# Shaping a nanobody against an Acinetobacter DUF5082 protein

The surface covered by this nanobody lay in the C-terminal half of a DUF5082 domain-containing protein from Acinetobacter. It consisted of two helical stretches and the loop between them, with hydrophobic side chains set among charged and polar ones. The target sequence may represent just one domain of the protein.

Target sequence: MSITKNQLHDRIKDLQVRAYNISEKLNNAGNKEYQSNLFIHSTGNDERMDYGVDSAWYAKLSNKNESVRDNLEVIYRTLIDNDYSDNELKILSDKLDHYTQELTAIEQEYHR

Starting nanobody (VHH, 117 residues): QVQLQESGGGLVQPGGSLRLSCAASGSIFGFRMMGWYRQAPGKQRELVAAILSSGSAEYADSVKGRFTISRDNAKNTVYLQMNSLKPEDTAVYYCTALTKLDFDLYWGQGTQVTVSS

The predicted pose of the binder on its target:
Amino acid sequence: MSITKNQLHDRIKDLQVRAYNISEKLNNAGNKEYQSNLFIHSTGNDERMDYGVDSAWYAKLSNKNESVRDNLEVIYRTLIDNDYSDNELKILSDKLDHYTQELTAIEQEYHR
Amino acid sequence: QVQLQESGGGLVQPGGSLRLSCAASGSIFGFRMMGWYRQAPGKQRELVAAILSSGSAEYADSVKGRFTISRDNAKNTVYLQMNSLKPEDTAVYYCTALTKLDFDLYWGQGTQVTVSS
Repeated sequence: MSITKNQLHDRIKDLQVRAYNISEKLNNAGNKEYQSNLFIHSTGNDERMDYGVDSAWYAKLSNKNESVRDNLEVIYRTLIDNDYSDNELKILSDKLDHYTQELTAIEQEYHR
Repeated sequence: QVQLQESGGGLVQPGGSLRLSCAASGSIFGFRMMGWYRQAPGKQRELVAAILSSGSAEYADSVKGRFTISRDNAKNTVYLQMNSLKPEDTAVYYCTALTKLDFDLYWGQGTQVTVSS
């Protein structure tokens, strides 16, 4: 089974979309926690508890996700180069497997 | 192990020029790609310019005609000539390099460029 450049191109694009969606979810979760705190203060309703996640935890997940996004962008631009051996495509596929695992771990931490 | 050392950042007035350099050490097999990315506070890191082993250069639309990337293969060094600088060019500029054999990716520590009167 040979790995093709087109298959890797499609994988990178899919991972980029996935990383973008993770960014949106992490931003929404952090903003929801902030808006919950503002709501409690503005209404004076002390009964509403803030069950949001620690902001440092969101920042850690966001930094991991941004690192994956940055690396995928560099690899994508490199892939448009037309000179790849089957061995090089296999090595790149293994790198994309690693990024896939990283994004999956972030998603599991976020629970959505 | 590859190390990237950026230099050339600083404070400059609008319309001014800076030249960034990034020297790579520790690699004996060369790089498939070297380039520059930048990040302003609260924003995503974005491409500025990249140069491939083929000699092809790419630029972000926002810098075309003002910035020029070049490469000295003998020194494993990439340069970014930045002319007609604008306040929106203010960012930390990161050098990046992708190794030819293993697709290992390296980033520099960043150099601050500030365009302000």

All structures and effects on binding came from computer prediction, and none was measured. Residues are numbered sequentially along each chain, not by an antibody scheme.

In the starting model, the nanobody's CDR3 placed Phe103 against the target's Tyr84, Glu88, Ile91, Leu92 and Lys95, and Leu105 against the target's Asn71 and Val74. The binder's Arg32, Arg45, Glu58 and Asp104 formed salt bridges with the target's Glu88, Asp70, Arg77 and Lys95, respectively. Each design below made one mutation in the template, meaning the best nanobody up to that point, and was compared with it.

## 1. Thr96Asn

Replacing Thr96, at the base of CDR3, with asparagine gave stronger predicted binding. Both side chains only grazed the target's Val74, so direct contact did not explain the gain.

The changes lay elsewhere. The binder's Met33 and Leu52 came to rest against the target's Thr78, and its Leu98 against Val74. In the framework, Tyr37 lost its packing with the target's Glu73 and Val74, and Arg45 its packing with Asp70. Removing a β-branched residue may have let the nanobody settle differently, with more of the load on its loops. This design became the template.

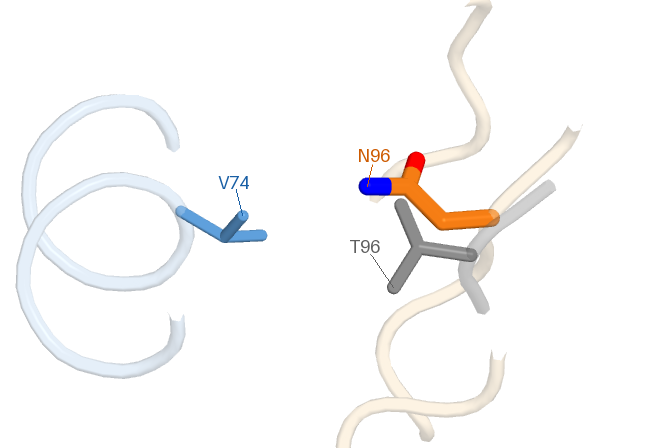
Thr96Asn beside the target's Val74, with the old side chain in gray, the new one in orange and the target in blue. In every panel, a dashed line is a polar contact in that particular model; the discussion ignores those that don't recur across predictions.

## 2. Asp102Glu

Lengthening CDR3's Asp102 to glutamate left predicted binding about the same. The aspartate had brushed the target's Ile91 and Lys95, and the glutamate brushed only Lys95, while the binder's neighboring Leu101 gained contact with the target's Glu88. The extra methylene kept the negative charge but produced no salt bridge. The template retained Asp102.

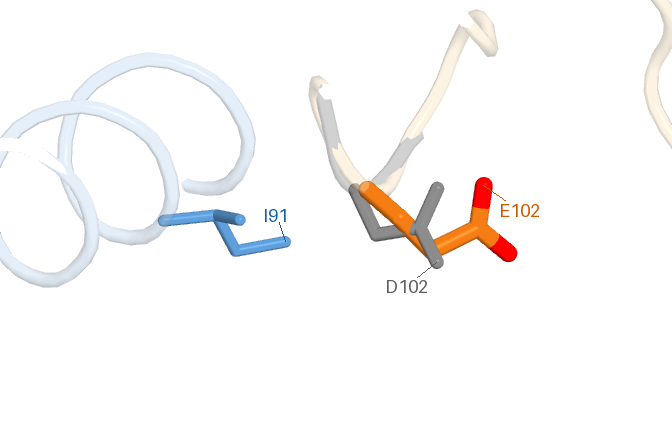
Asp102Glu with the target's Ile91.

## 3. Leu105Gln

Predicted binding was weaker with glutamine in place of Leu105 in CDR3. In the template, leucine lay against the target's Asp70, Asn71 and Val74. Glutamine kept the Val74 contact and hydrogen-bonded to Asn71, but no longer packed against Asp70 or Asn71. The binder's Phe103 also gained contact with the target's Lys95.

The new hydrogen bond apparently did not repay the loss of leucine's close fit. An amide must give up bound water to enter an interface, so such a bond often brings little net gain. Leu105 stayed.

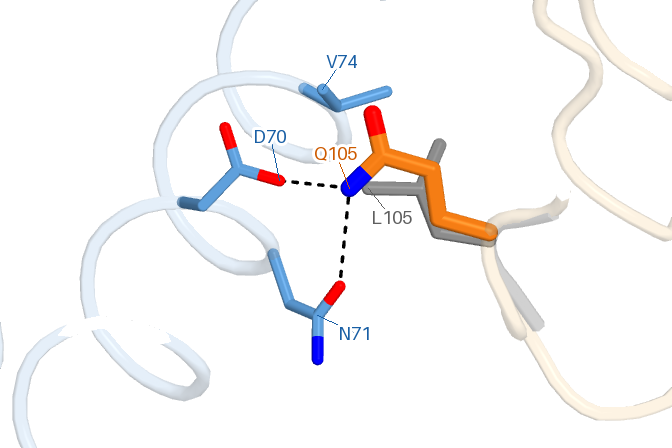
Leu105Gln with the target's Asp70, Asn71 and Val74.

## 4. Leu101Ile

The exchange of Leu101 for isoleucine in CDR3 made no appreciable difference to predicted binding. Leucine had skimmed the target's Glu88 and Ile91, and isoleucine skimmed Ile91 alone. With so little contact, the position seemed indifferent to where the side chain branched. The mutation was not carried forward.

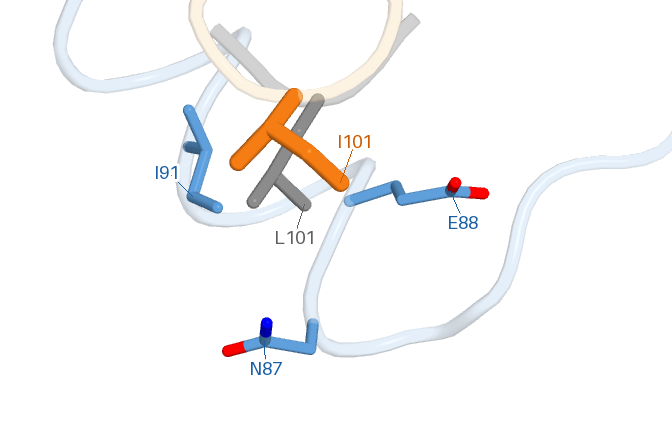
Leu101Ile with the target's Asn87, Glu88 and Ile91.

## 5. Leu105Phe

Phenylalanine at position 105 made predicted binding far weaker. Where leucine had fitted against the target's Asp70, Asn71 and Val74, this variant could not be placed on the target reliably, so no new contacts could be read from it. A rigid, flat ring may have been too large for the space along this helix. Hydrophobicity alone was evidently not enough, and the template kept leucine.

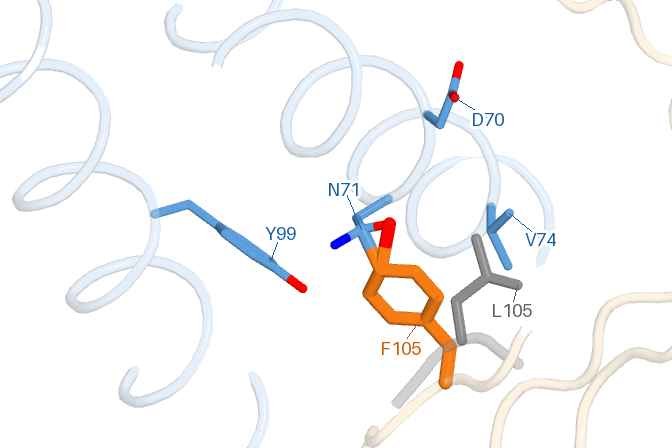
Leu105Phe with the target's Asp70, Asn71, Val74 and Tyr99.

## 6. Ser56Asn

Predicted binding was essentially unchanged when Ser56 in CDR2 became asparagine. Neither residue made a lasting contact with the target. One small polar side chain had replaced another outside the working interface, and the template was left as it was.

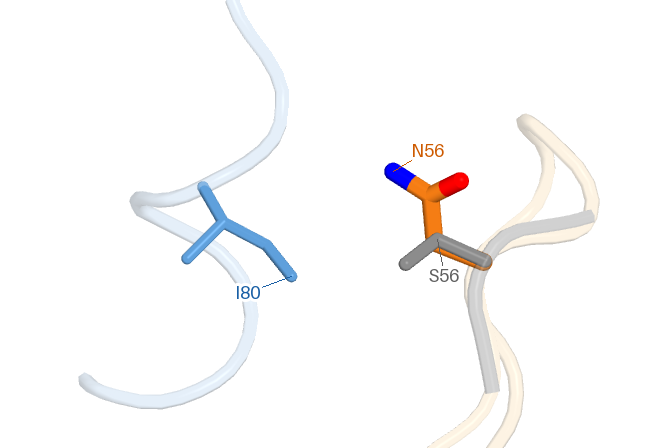
Ser56Asn with the target's Ile80.

## 7. Lys100Trp

Mutating CDR3's Lys100 to tryptophan led to much weaker predicted binding. Lysine had made only glancing contact with the target's Glu88, yet the tryptophan variant had no dependable bound arrangement.

That faint contact did not account for so large an effect. The lysine may have supplied useful positive charge near an acidic part of the target, or supported the shape of CDR3, and a bulky neutral ring could have upset either role. Lys100 was retained.

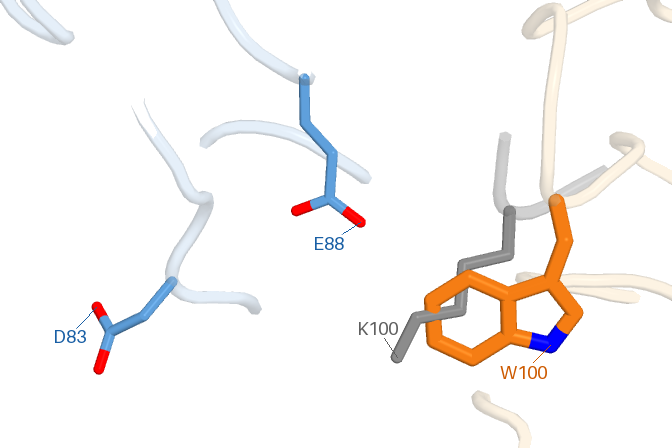
Lys100Trp with the target's Asp83 and Glu88.

## 8. Leu105Asp

With aspartate replacing Leu105, predicted binding was far weaker. The model no longer settled on a trustworthy complex. Aspartate branches much as leucine does, but it would have brought a negative charge close to the target's Asp70 and removed the nonpolar cover from its Val74. Both effects plausibly contributed, and the mutation was discarded.

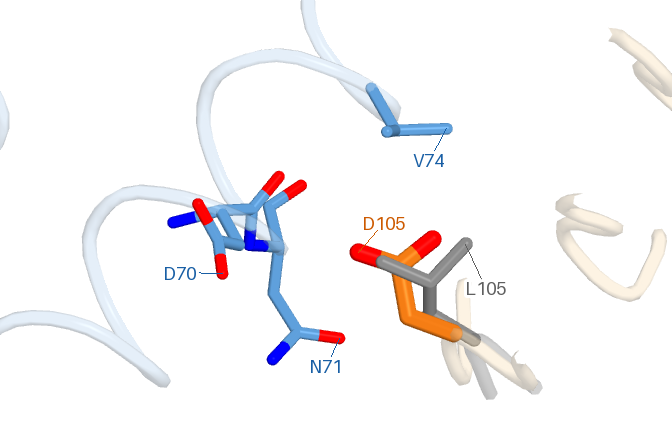
Leu105Asp, with the variant superimposed on the earlier design's pose, beside the target's Asp70, Asn71 and Val74.

## 9. Leu105Tyr

The Leu105Tyr design showed much weaker predicted binding. Leucine's contacts with the target's Asp70, Asn71 and Val74 gave way to an uncertain placement of the nanobody. Tyrosine's hydroxyl could in principle have bonded to the polar residues here, but the outcome resembled that of phenylalanine, suggesting that an aromatic ring fitted poorly with or without it. The template did not change.

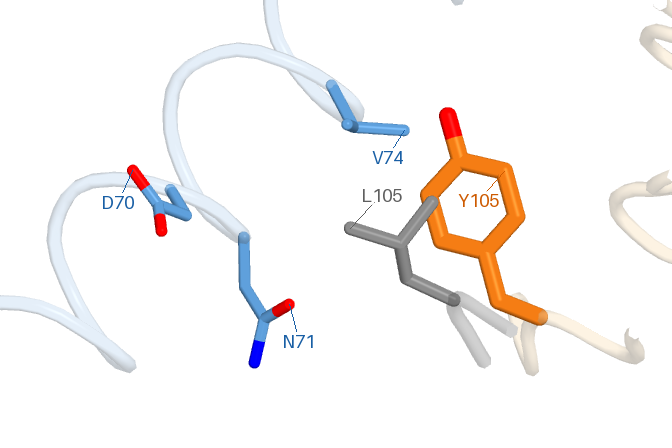
Leu105Tyr with the target's Asp70, Asn71 and Val74.

## 10. Ser53Lys

Introducing lysine at Ser53 in CDR2 had no clear effect on predicted binding. Neither side chain held a steady contact with the target. The acidic Asp81 and Asp83 of the target's loop lay in the vicinity, but simply adding a positive charge did not create a salt bridge. Ser53 remained.

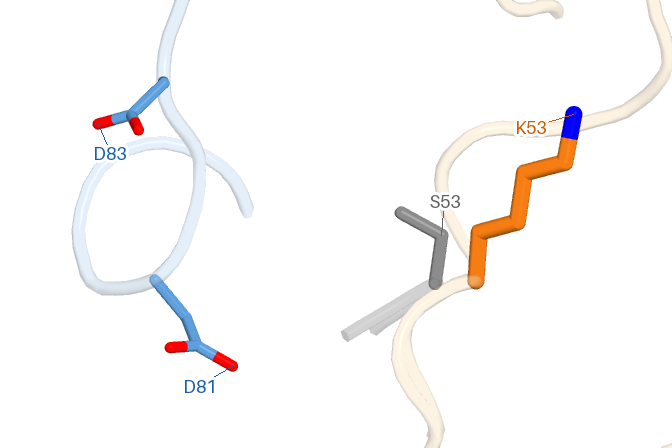
Ser53Lys with the target's Asp81 and Asp83.

## 11. Arg32Thr

Shortening Arg32 in CDR1 to threonine made predicted binding weaker. Arginine had leaned on the target's Tyr84 and formed a salt bridge with its Glu88. Threonine preserved the Tyr84 contact but, being short and neutral, could not make the bridge. The binder's Lys100 gained contacts with the target's Tyr84 and Glu88 without making up the difference. The result suggested that the charge at position 32 mattered, and the template kept arginine.

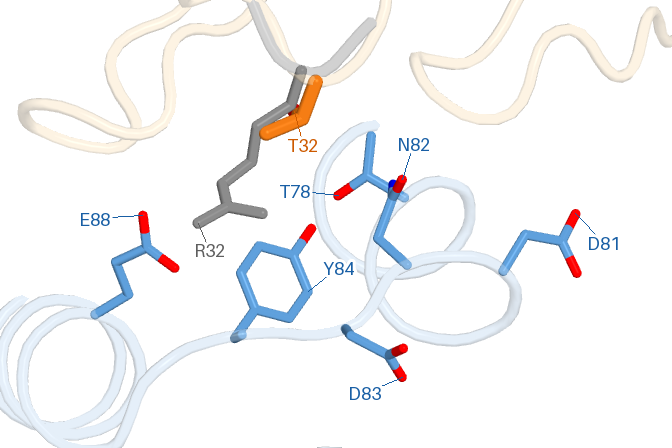
Arg32Thr with the target's Thr78, Asp81, Asn82, Asp83, Tyr84 and Glu88.

## 12. Arg32Lys

Lysine in place of Arg32 produced stronger predicted binding. It kept arginine's contact with the target's Tyr84 and the salt bridge to Glu88, and added packing against Thr78 and a salt bridge to Asp83. CDR2 also engaged the target's loop, with the binder's Ser53 hydrogen-bonding to Asp83 and its Ser54 to Asp81.

Together with the threonine result, this pointed to a need for a long, positively charged side chain. Lysine's compact ammonium group may have fitted between the carboxylates better than arginine's broad guanidinium, letting CDR2 approach. This design, carrying Asn96 and Lys32, became the template.

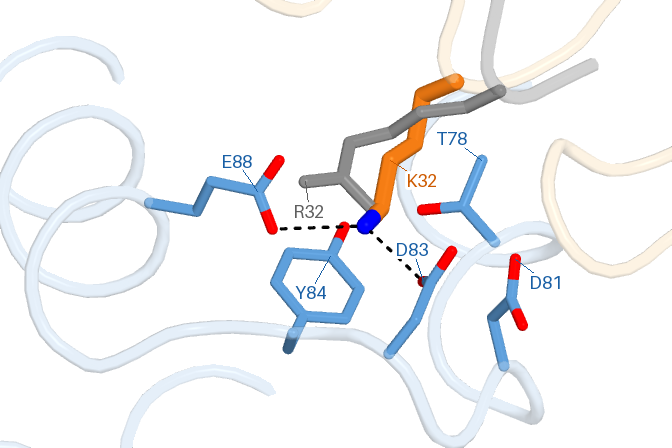
Arg32Lys with the target's Thr78, Asp81, Asp83, Tyr84 and Glu88.

## 13. Lys100Thr

Predicted binding became far weaker when Lys100 was changed to threonine. Both residues made only marginal contact with the target's Glu88, but other interactions shifted. The binder's Lys32 and Ser53 lost their bonds to the target's Asp83, and its Tyr37 lost a hydrogen bond to Glu73, while its Leu98 gained contact with Thr78.

Since a small replacement and a large one had both been costly, bulk alone was an unlikely explanation. Lysine's charge, or its influence on CDR3, may have helped to position the surrounding interface. It stayed in the template.

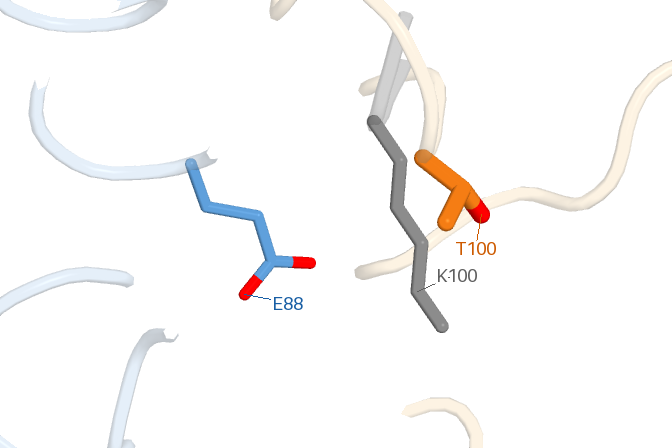
Lys100Thr with the target's Glu88.

## 14. Ser54Leu

Substituting leucine for Ser54 in CDR2 resulted in weaker predicted binding. Serine had hydrogen-bonded to the target's Asp81 through both side chain and backbone, whereas leucine hardly reached it. The bonds from the binder's Lys32 and Ser53 to the target's Asp83 disappeared too. A larger, nonpolar side chain offered a carboxylate no partner and probably loosened the whole polar network. Ser54 was kept.

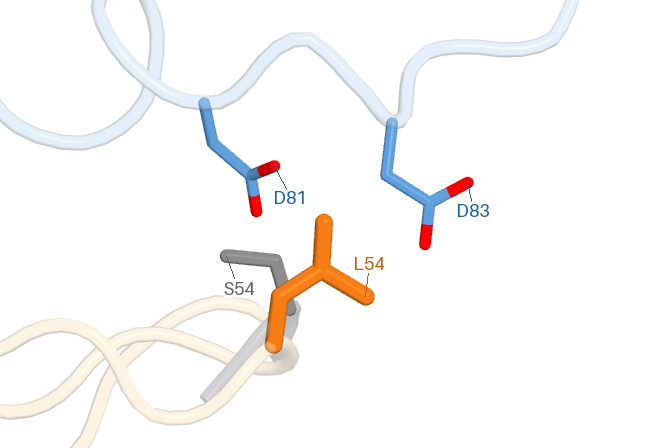
Ser54Leu with the target's Asp81 and Asp83.

## 15. Met33Phe

Changing Met33 in CDR1 to phenylalanine gave stronger predicted binding. In the template, methionine rested on the target's Val74 alone, while the ring spread across Val74, Arg77 and Thr78. The binder's Tyr37 lost its hydrogen bond to the target's Glu73.

These residues occupy successive turns of a helix, and the valine, the threonine methyl and the arginine's aliphatic stem probably offered a broad seat for a flat ring. The mutation joined Asn96 and Lys32 in the template.

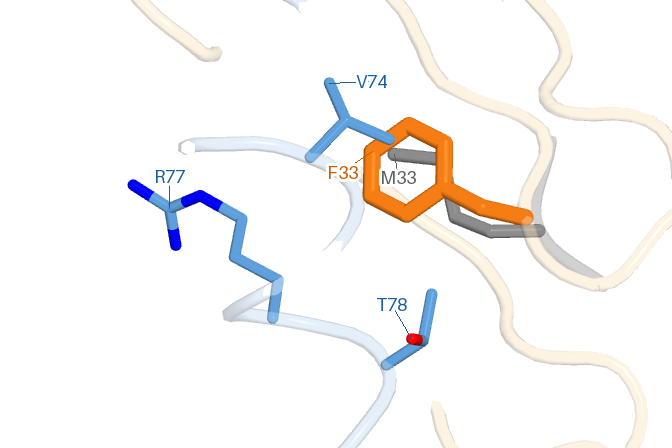
Met33Phe with the target's Val74, Arg77 and Thr78.

## 16. Leu105Met

Methionine at position 105 left predicted binding much weaker. Leucine had packed against the target's Asp70, Asn71 and Val74, with a backbone hydrogen bond to Asn71, and the variant yielded no reliable model of the complex.

Methionine is nonpolar and close to leucine in size, but is unbranched and more flexible. Taken with the polar, acidic and aromatic substitutions, this suggested that the site depended on leucine's particular shape as well as its hydrophobicity. The template was unchanged.

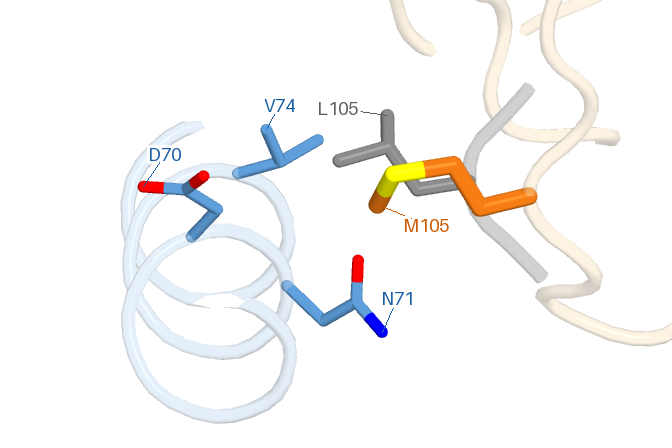
Leu105Met with the target's Asp70, Asn71 and Val74.

## 17. Leu98Met

The mutation of Leu98 to methionine in CDR3 made predicted binding weaker. Both side chains lay against the target's Val74 and Ile75. Elsewhere, however, the binder's Lys32 lost its salt bridges to the target's Asp83 and Glu88, and its Phe33 lost contact with Arg77. A new hydrogen bond from the binder's Ser53 to the target's Asn82, and packing of its Trp107 against Asp70, did not compensate. The longer side chain may have nudged the nanobody out of its favored position, and Leu98 was retained.

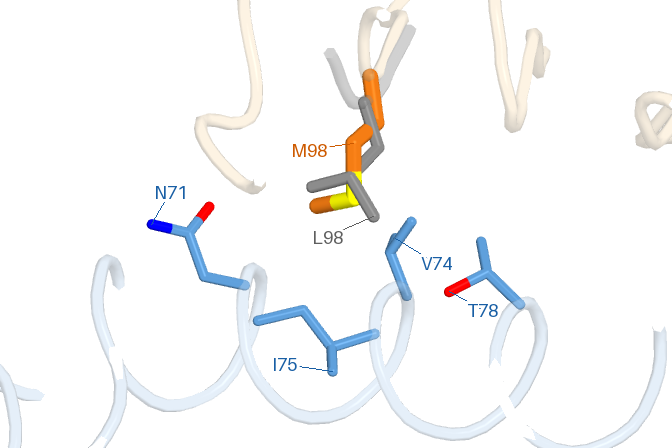
Leu98Met with the target's Asn71, Val74, Ile75 and Thr78.

## What the predictions favored

The best nanobody was design 15, which combined Thr96Asn, Arg32Lys and Met33Phe. Its predicted binding was far stronger than that of the starting nanobody, and its interface was modelled with confidence.

Final sequence: QVQLQESGGGLVQPGGSLRLSCAASGSIFGFKFMGWYRQAPGKQRELVAAILSSGSAEYADSVKGRFTISRDNAKNTVYLQMNSLKPEDTAVYYCNALTKLDFDLYWGQGTQVTVSS

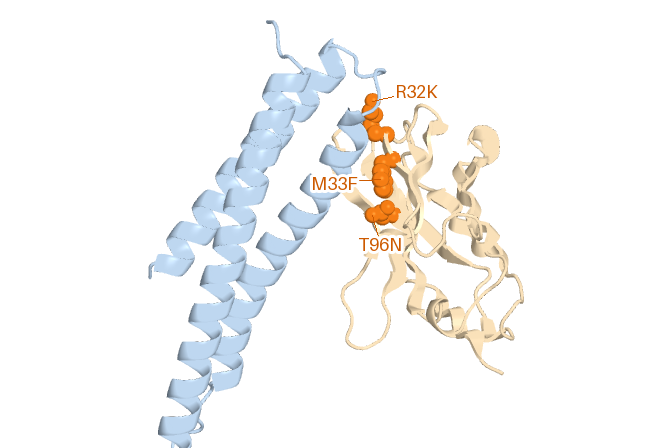
The whole final complex, with the target in pale blue, the binder in pale orange and the side chains that differ from the start as orange spheres.

Along the target helix bearing Val74, the predictions favored closely fitted hydrophobic side chains. These were an aromatic ring at binder position 33, over Val74, Arg77 and Thr78, and leucines at 98 and 105, against Val74 and its neighbors. Asparagine was preferred to threonine at binder position 96, apparently for indirect reasons. The binder's Phe103 covered the target's Ile75, Tyr84, Glu88, Ile91 and Leu92, and its Arg45, Glu58 and Asp104 paired with the target's Asp70, Arg77 and Lys95, although no mutation tested these positions.

Around the target's acidic Asp81, Asp83 and Glu88, the predictions favored positive charge and small hydrogen-bond donors: lysine at binder positions 32 and 100 and serine at 54, with Ser53 joining the network. Conservative changes at binder positions 56, 101 and 102 made little difference. The changes to avoid were removing the charge at 32 or 100, placing a bulky nonpolar residue at 54, swapping Leu98 for methionine, and replacing Leu105, where every alternative tried weakened predicted binding.